# Fitting a helical minibinder to a glyoxalase-family protein

The target belongs to the glyoxalase/bleomycin resistance protein/dioxygenase family. Its site is a surface of strands, bordered by helices and loops, that mixes nonpolar and charged side chains. The binder has 65 residues and meets it with two helices.

Target sequence: MVKKVDHIGIAVSNLDDALEFYEKVLGMSLQGIEIVEEQKVKVAFLPIGDTEIELLESTDKEGPIAKFIEKKGEGIQHIAYRVDDIEKALEEMRQKGIRLIDEKPRYGAGGAKIAFLHPKSTKGVLVELCQRD

Starting binder: NDPGMTPLERAHARIRELSARLEEKKRRYREENRGRMSPEEIEEEVMYWELAMIAAARFLLSQAQ

The predicted pose of the binder on its target:
């Protein structure tokens, strides 16, 4: 079923402060920063080994990351697990009675696919399943 | 593979498409459940969808790099 942790998204109140910790204290390297205007989020990508840490800062006091932090504080916003066959994995989740956010995968370039499990079924964690080429 | 678009431009275009679909899903959900669920229950579900969309957006951006 799942093979490895693919990446972890972490909600932070201030990206520059968080980068100080991840770059200077933990010795990680920032790969890049992107702004997603529609989602009102700034994303910093910090690869490490075969996984990636992603820092998520809201660009708006009322954006989804700001709402998450208000309700839950800074911390892990989602965990992504890599799978070999996401359609098969989703069917297994359905048969096991796991509540899904996505009944079908969302598609990226190059055949990559993702889907999300509902936190009501995952002990409160937003779980992503991802299939890479 | 559009010759007028870079991978990063395609990722942002896909994010816009998915974001528009999410807005319609939120609108329908709120409309269909008003009076059947508390506003708090409705907005908690919507919040999870919004958080999932952020995770999807970063996934698409990661592929473009």

Every structure and outcome here comes from a structural model, so each is a plausible prediction that no experiment has checked.

## The target's helices and central strands

What do K to R at position 25 and M to L at position 47 do? The variant ranks better and becomes the baseline, the design on which further mutations are made. In helix 1, R25 hydrogen-bonds to the backbone of target I101, which lysine only grazes. In helix 2, L47 keeps methionine's contact with target K71 and adds P64 and K67. Either mutation could be responsible.

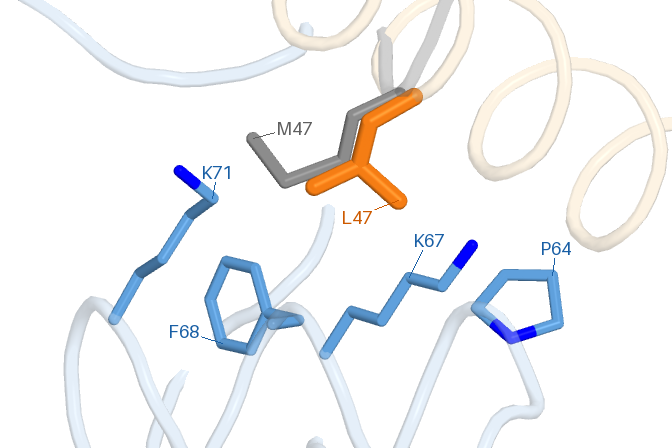
M to L at position 47 beside target P64, K67, F68 and K71, with the old side chain gray, the new one orange and target residues blue. These views use one predicted model apiece and draw its polar contacts as dashes; the text counts only contacts that most of the models share.

How about L to I at position 22, E to D at 45, I to L at 54 and R to Y at 58? Computed binding goes down. Binder I22 gains packing and D45 keeps glutamate's partners, but L54 loses target V41 and L56. Y58 also gives up arginine's salt bridges to target E52 and E54, so there are several suspects.

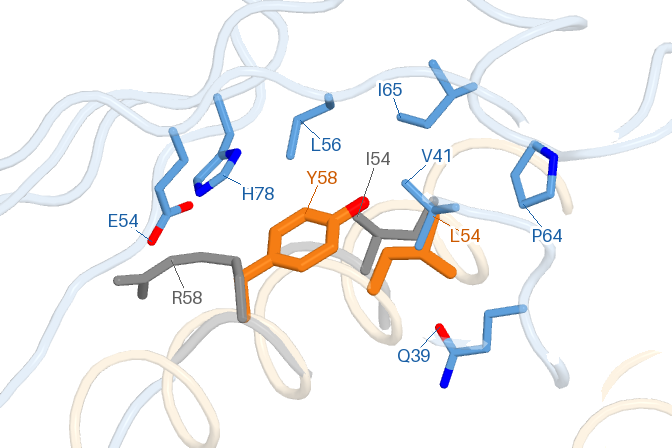
R to Y at position 58 and I to L at 54, among target Q39, V41, E54, L56 and H78.

What happens with E to V at position 45 alone? It ranks worse. Valine loses the salt bridge to target R99 and the hydrogen bond to target H118. That may explain the drop, as may valine's poor fit in helices.

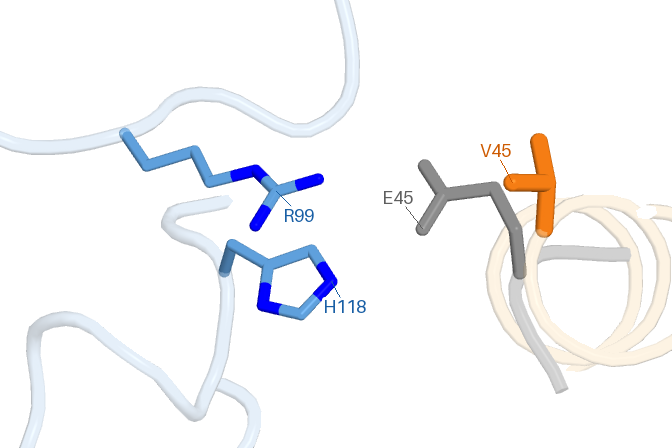
E to V at position 45, near target R99 and H118.

Do L to M at position 8 and I to V at 54 matter? The ranking hardly moves, and the baseline stays. M8 only brushes target E34, and the shorter V54 loses target Q39 and L56. New contacts elsewhere, including a salt bridge from binder E50 to target K67, may compensate.

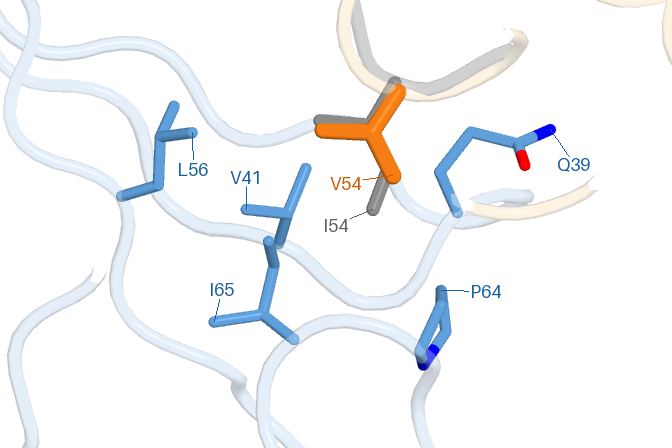
I to V at position 54, with target Q39, V41, L56, P64 and I65.

What of R to E at positions 16 and 25, R to H at 58 and L to M at 61? This variant is expected to be a far weaker binder. E25 loses the hydrogen bond to target I101, H58 trades arginine's salt bridges and much of its packing for a hydrogen bond to target E54, and M61 slips off target F45. Position 16 makes little contact either way. The losses plausibly add up.

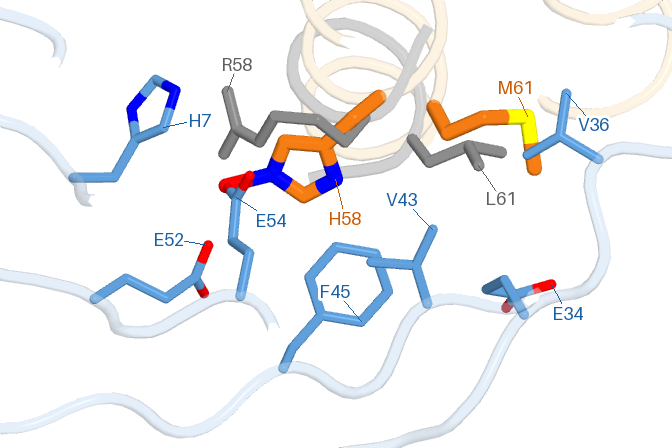
R to H at position 58 and L to M at 61, with target H7, E34, F45, E52 and E54.

## The target's loops and strand surface

How do L to M at position 8, R to M at 14, L to R at 18 and Y to I at 48 fare? Together they are predicted to boost binding, and all are carried forward. R18 hydrogen-bonds to the backbone of target Y107, where leucine has no lasting contact. I48 adds target I101 to its packing against H118 and P119. Contacts at 8 and 14 change little, though no mutation is tested alone.

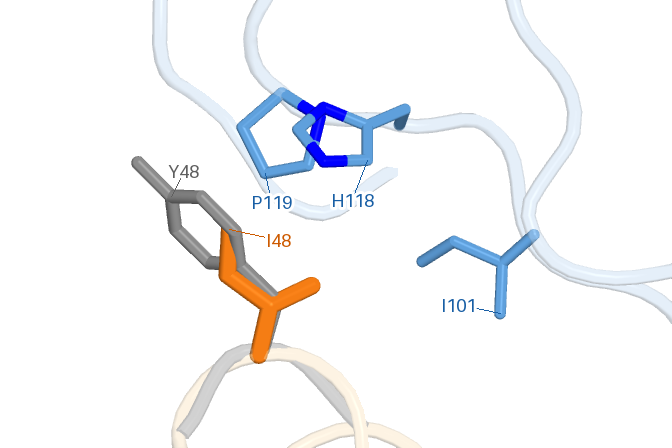
Y to I at position 48, beside target I101, H118 and P119.

What does R to A at position 58 do? Computed binding goes up, making this the new baseline. Alanine gives up the salt bridges to target E52 and E54 and the hydrogen bond to H7, and only skims the strands. Elsewhere, binder R25 regains its backbone hydrogen bond and forms a salt bridge with target D102. Perhaps burying a bulky, charged arginine costs more than its contacts repay.

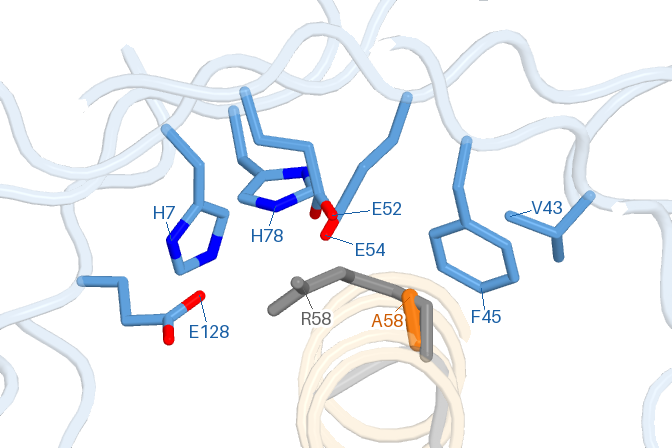
R to A at position 58, with target H7, V43, F45, E52, E54 and H78.

## The binder's tail and the face of helix 2

Does Q to L at position 65 change anything? It ranks about the same and is not kept. Both side chains lie against target Q31 and F45, suggesting that the tail does not need glutamine's amide.

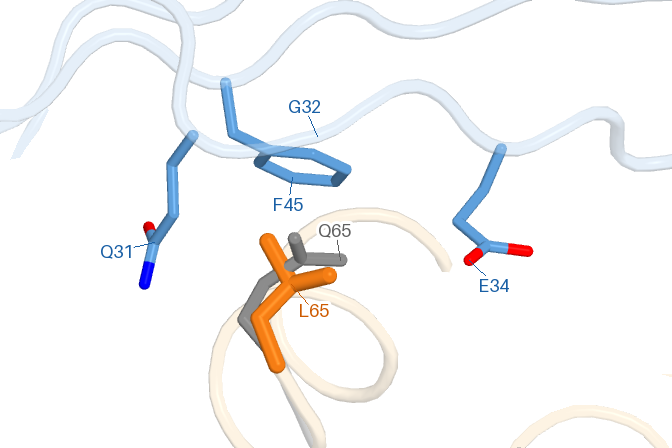
Q to L at position 65, near target Q31, G32, E34 and F45.

What about R to F at position 25 with A to V at 58? Computed binding holds level, so the baseline stands. V58 rests against target V43, F45 and E54, while F25 loses the links to target I101 and D102. A gain and a loss may cancel, or both may be minor.

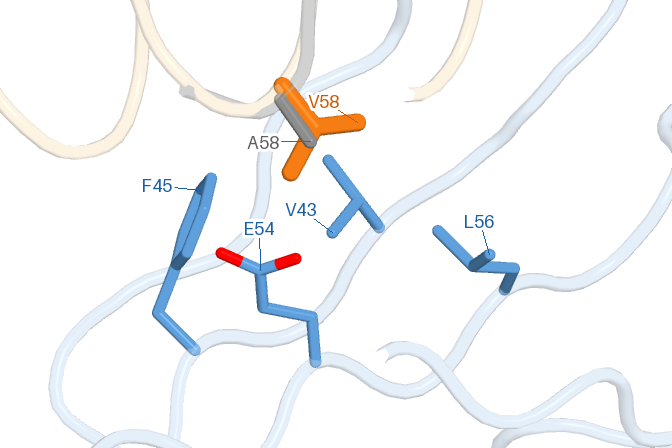
A to V at position 58, with target V43, F45, E54 and L56.

Where do R to F at position 16, L to V at 22, L to E at 51 and A to S at 58 lead? The calculation disfavors them. F16 still touches target E38, V22 loses a faint contact, and S58 hydrogen-bonds to target E54. The likeliest culprit is E51, which brings a charge to where leucine nestles against target P64, F68 and Q77, and loses that packing.

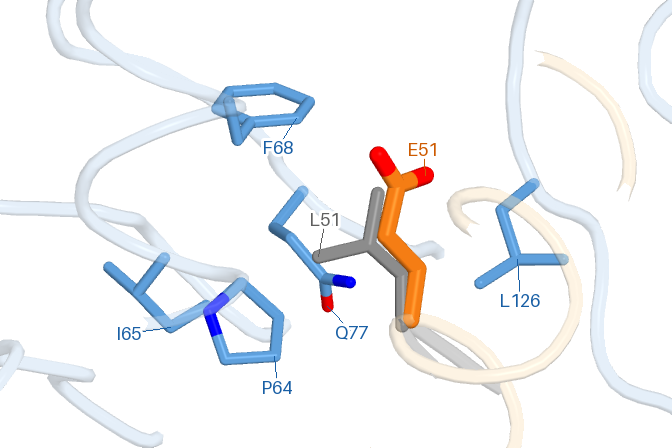
L to E at position 51, among target P64, I65, F68, Q77 and L126.

How does M to F at position 53 compare? It ties with the baseline and is set aside. The ring meets target Q39 just as methionine does, finding no new partner, while helix 1 loses contacts with target E38 and Q39.

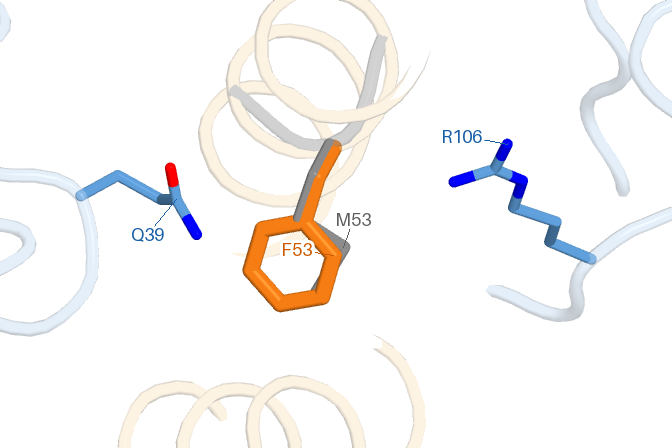
M to F at position 53, near target Q39 and R106.

What comes of H to M at position 12, I to F at 48 and A to L at both 56 and 58? They are predicted to diminish binding. M12 loses a hydrogen bond to target E34, and F48 loses target I101. Both leucines find contacts, but binder I54 parts from target V41 and L56, hinting that the added bulk shifts helix 2.

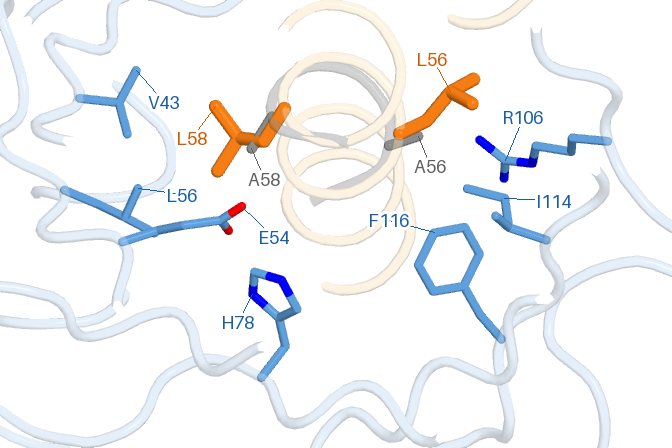
A to L at positions 56 and 58, with target V43, E54, L56, R106, I114 and F116.

## The edges of the interface

What is the effect of E to S at position 45? The ranking is essentially unchanged, and glutamate stays. Serine loses the hydrogen bond to target H118, but this baseline already lacks the salt bridge to target R99. The earlier valine penalty may therefore reflect that bridge, or valine's branched shape, more than the hydrogen bond.

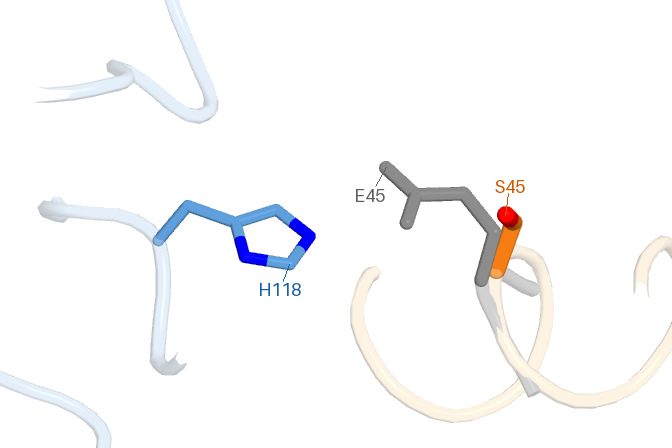
E to S at position 45, beside target H118.

And M to K at position 8 with Q to L at 65? Predicted binding is much the same, and neither is adopted. K8 adds a salt bridge to target E34, while L65 keeps the tail's partners. Competition from water may leave such a charge pair worth little.

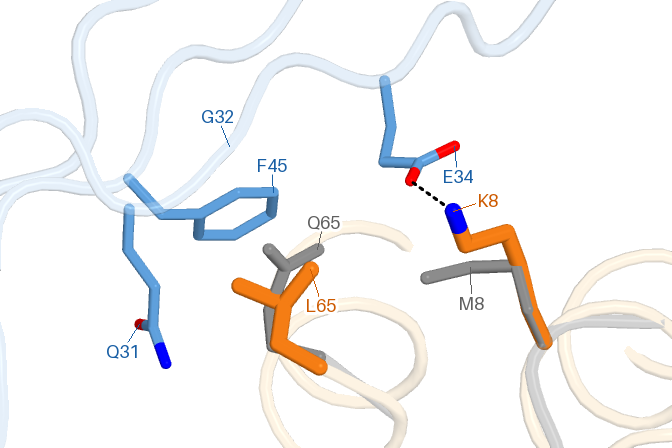
Q to L at position 65 and M to K at 8, with target Q31, G32, E34 and F45.

What follows from R to Q at position 18, I to M at 48, E to Y at 50 and Q to W at 65? The variant ranks worse. Q18 and Y50 keep the existing partners, M48 swaps target H118 for L126, and W65 spreads onto target G32 and E34. Binder S62 loses a hydrogen bond to target E52, but the contacts offer no clear explanation.

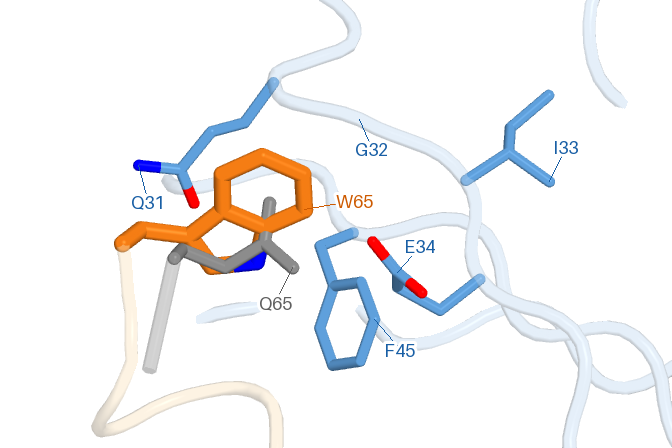
Q to W at position 65, with target Q31, G32, I33, E34 and F45.

Does I to L at position 48 make a difference? The calculation has no real preference, so isoleucine remains. Leucine holds target H118 and P119 but loses I101, suggesting that this contact is dispensable.

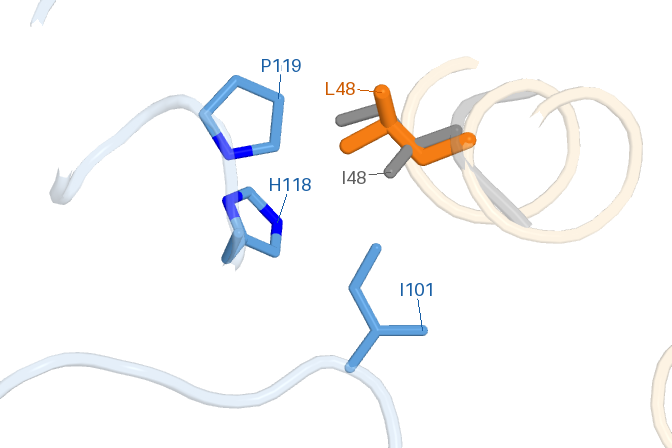
I to L at position 48, beside target I101, H118 and P119.

## The whole interface

The best design is the baseline set by R to A at position 58, which also carries M8, M14, R18, R25, L47 and I48. It ranks far better than the start, and its interface is predicted with confidence.

Final binder: NDPGMTPMERAHAMIRERSARLEERKRRYREENRGRMSPEEIEEEVLIWELAMIAAAAFLLSQAQ

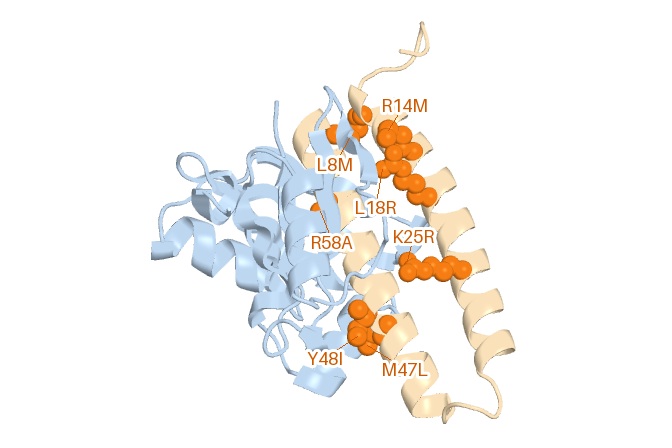
The final complex, with the target pale blue, the binder pale orange and side chains that differ from the start as orange spheres.

The predictions favor a largely nonpolar face on helix 2. Binder L47, L51 and I54 cover the target helix around P64, while isoleucine or leucine at 48 meets target H118 and P119. Binder A52, A55 and A56 lie against target F116, and F59 and L61 pack on the strands, though none of these is tested alone.

At position 58, alanine is favored over arginine despite the acidic target residues nearby, and valine appears tolerable. On helix 1, the favored design uses arginines at 18 and 25 to reach the target's backbone, although both arrive alongside other mutations. Positions 8, 53 and 65 allow some variety.

The calculation disfavors valine at 45. It also disfavors combinations that put a charge at 51, enlarge both 56 and 58 to leucine, or make helix 1 more acidic while thinning the packing at 58 and 61.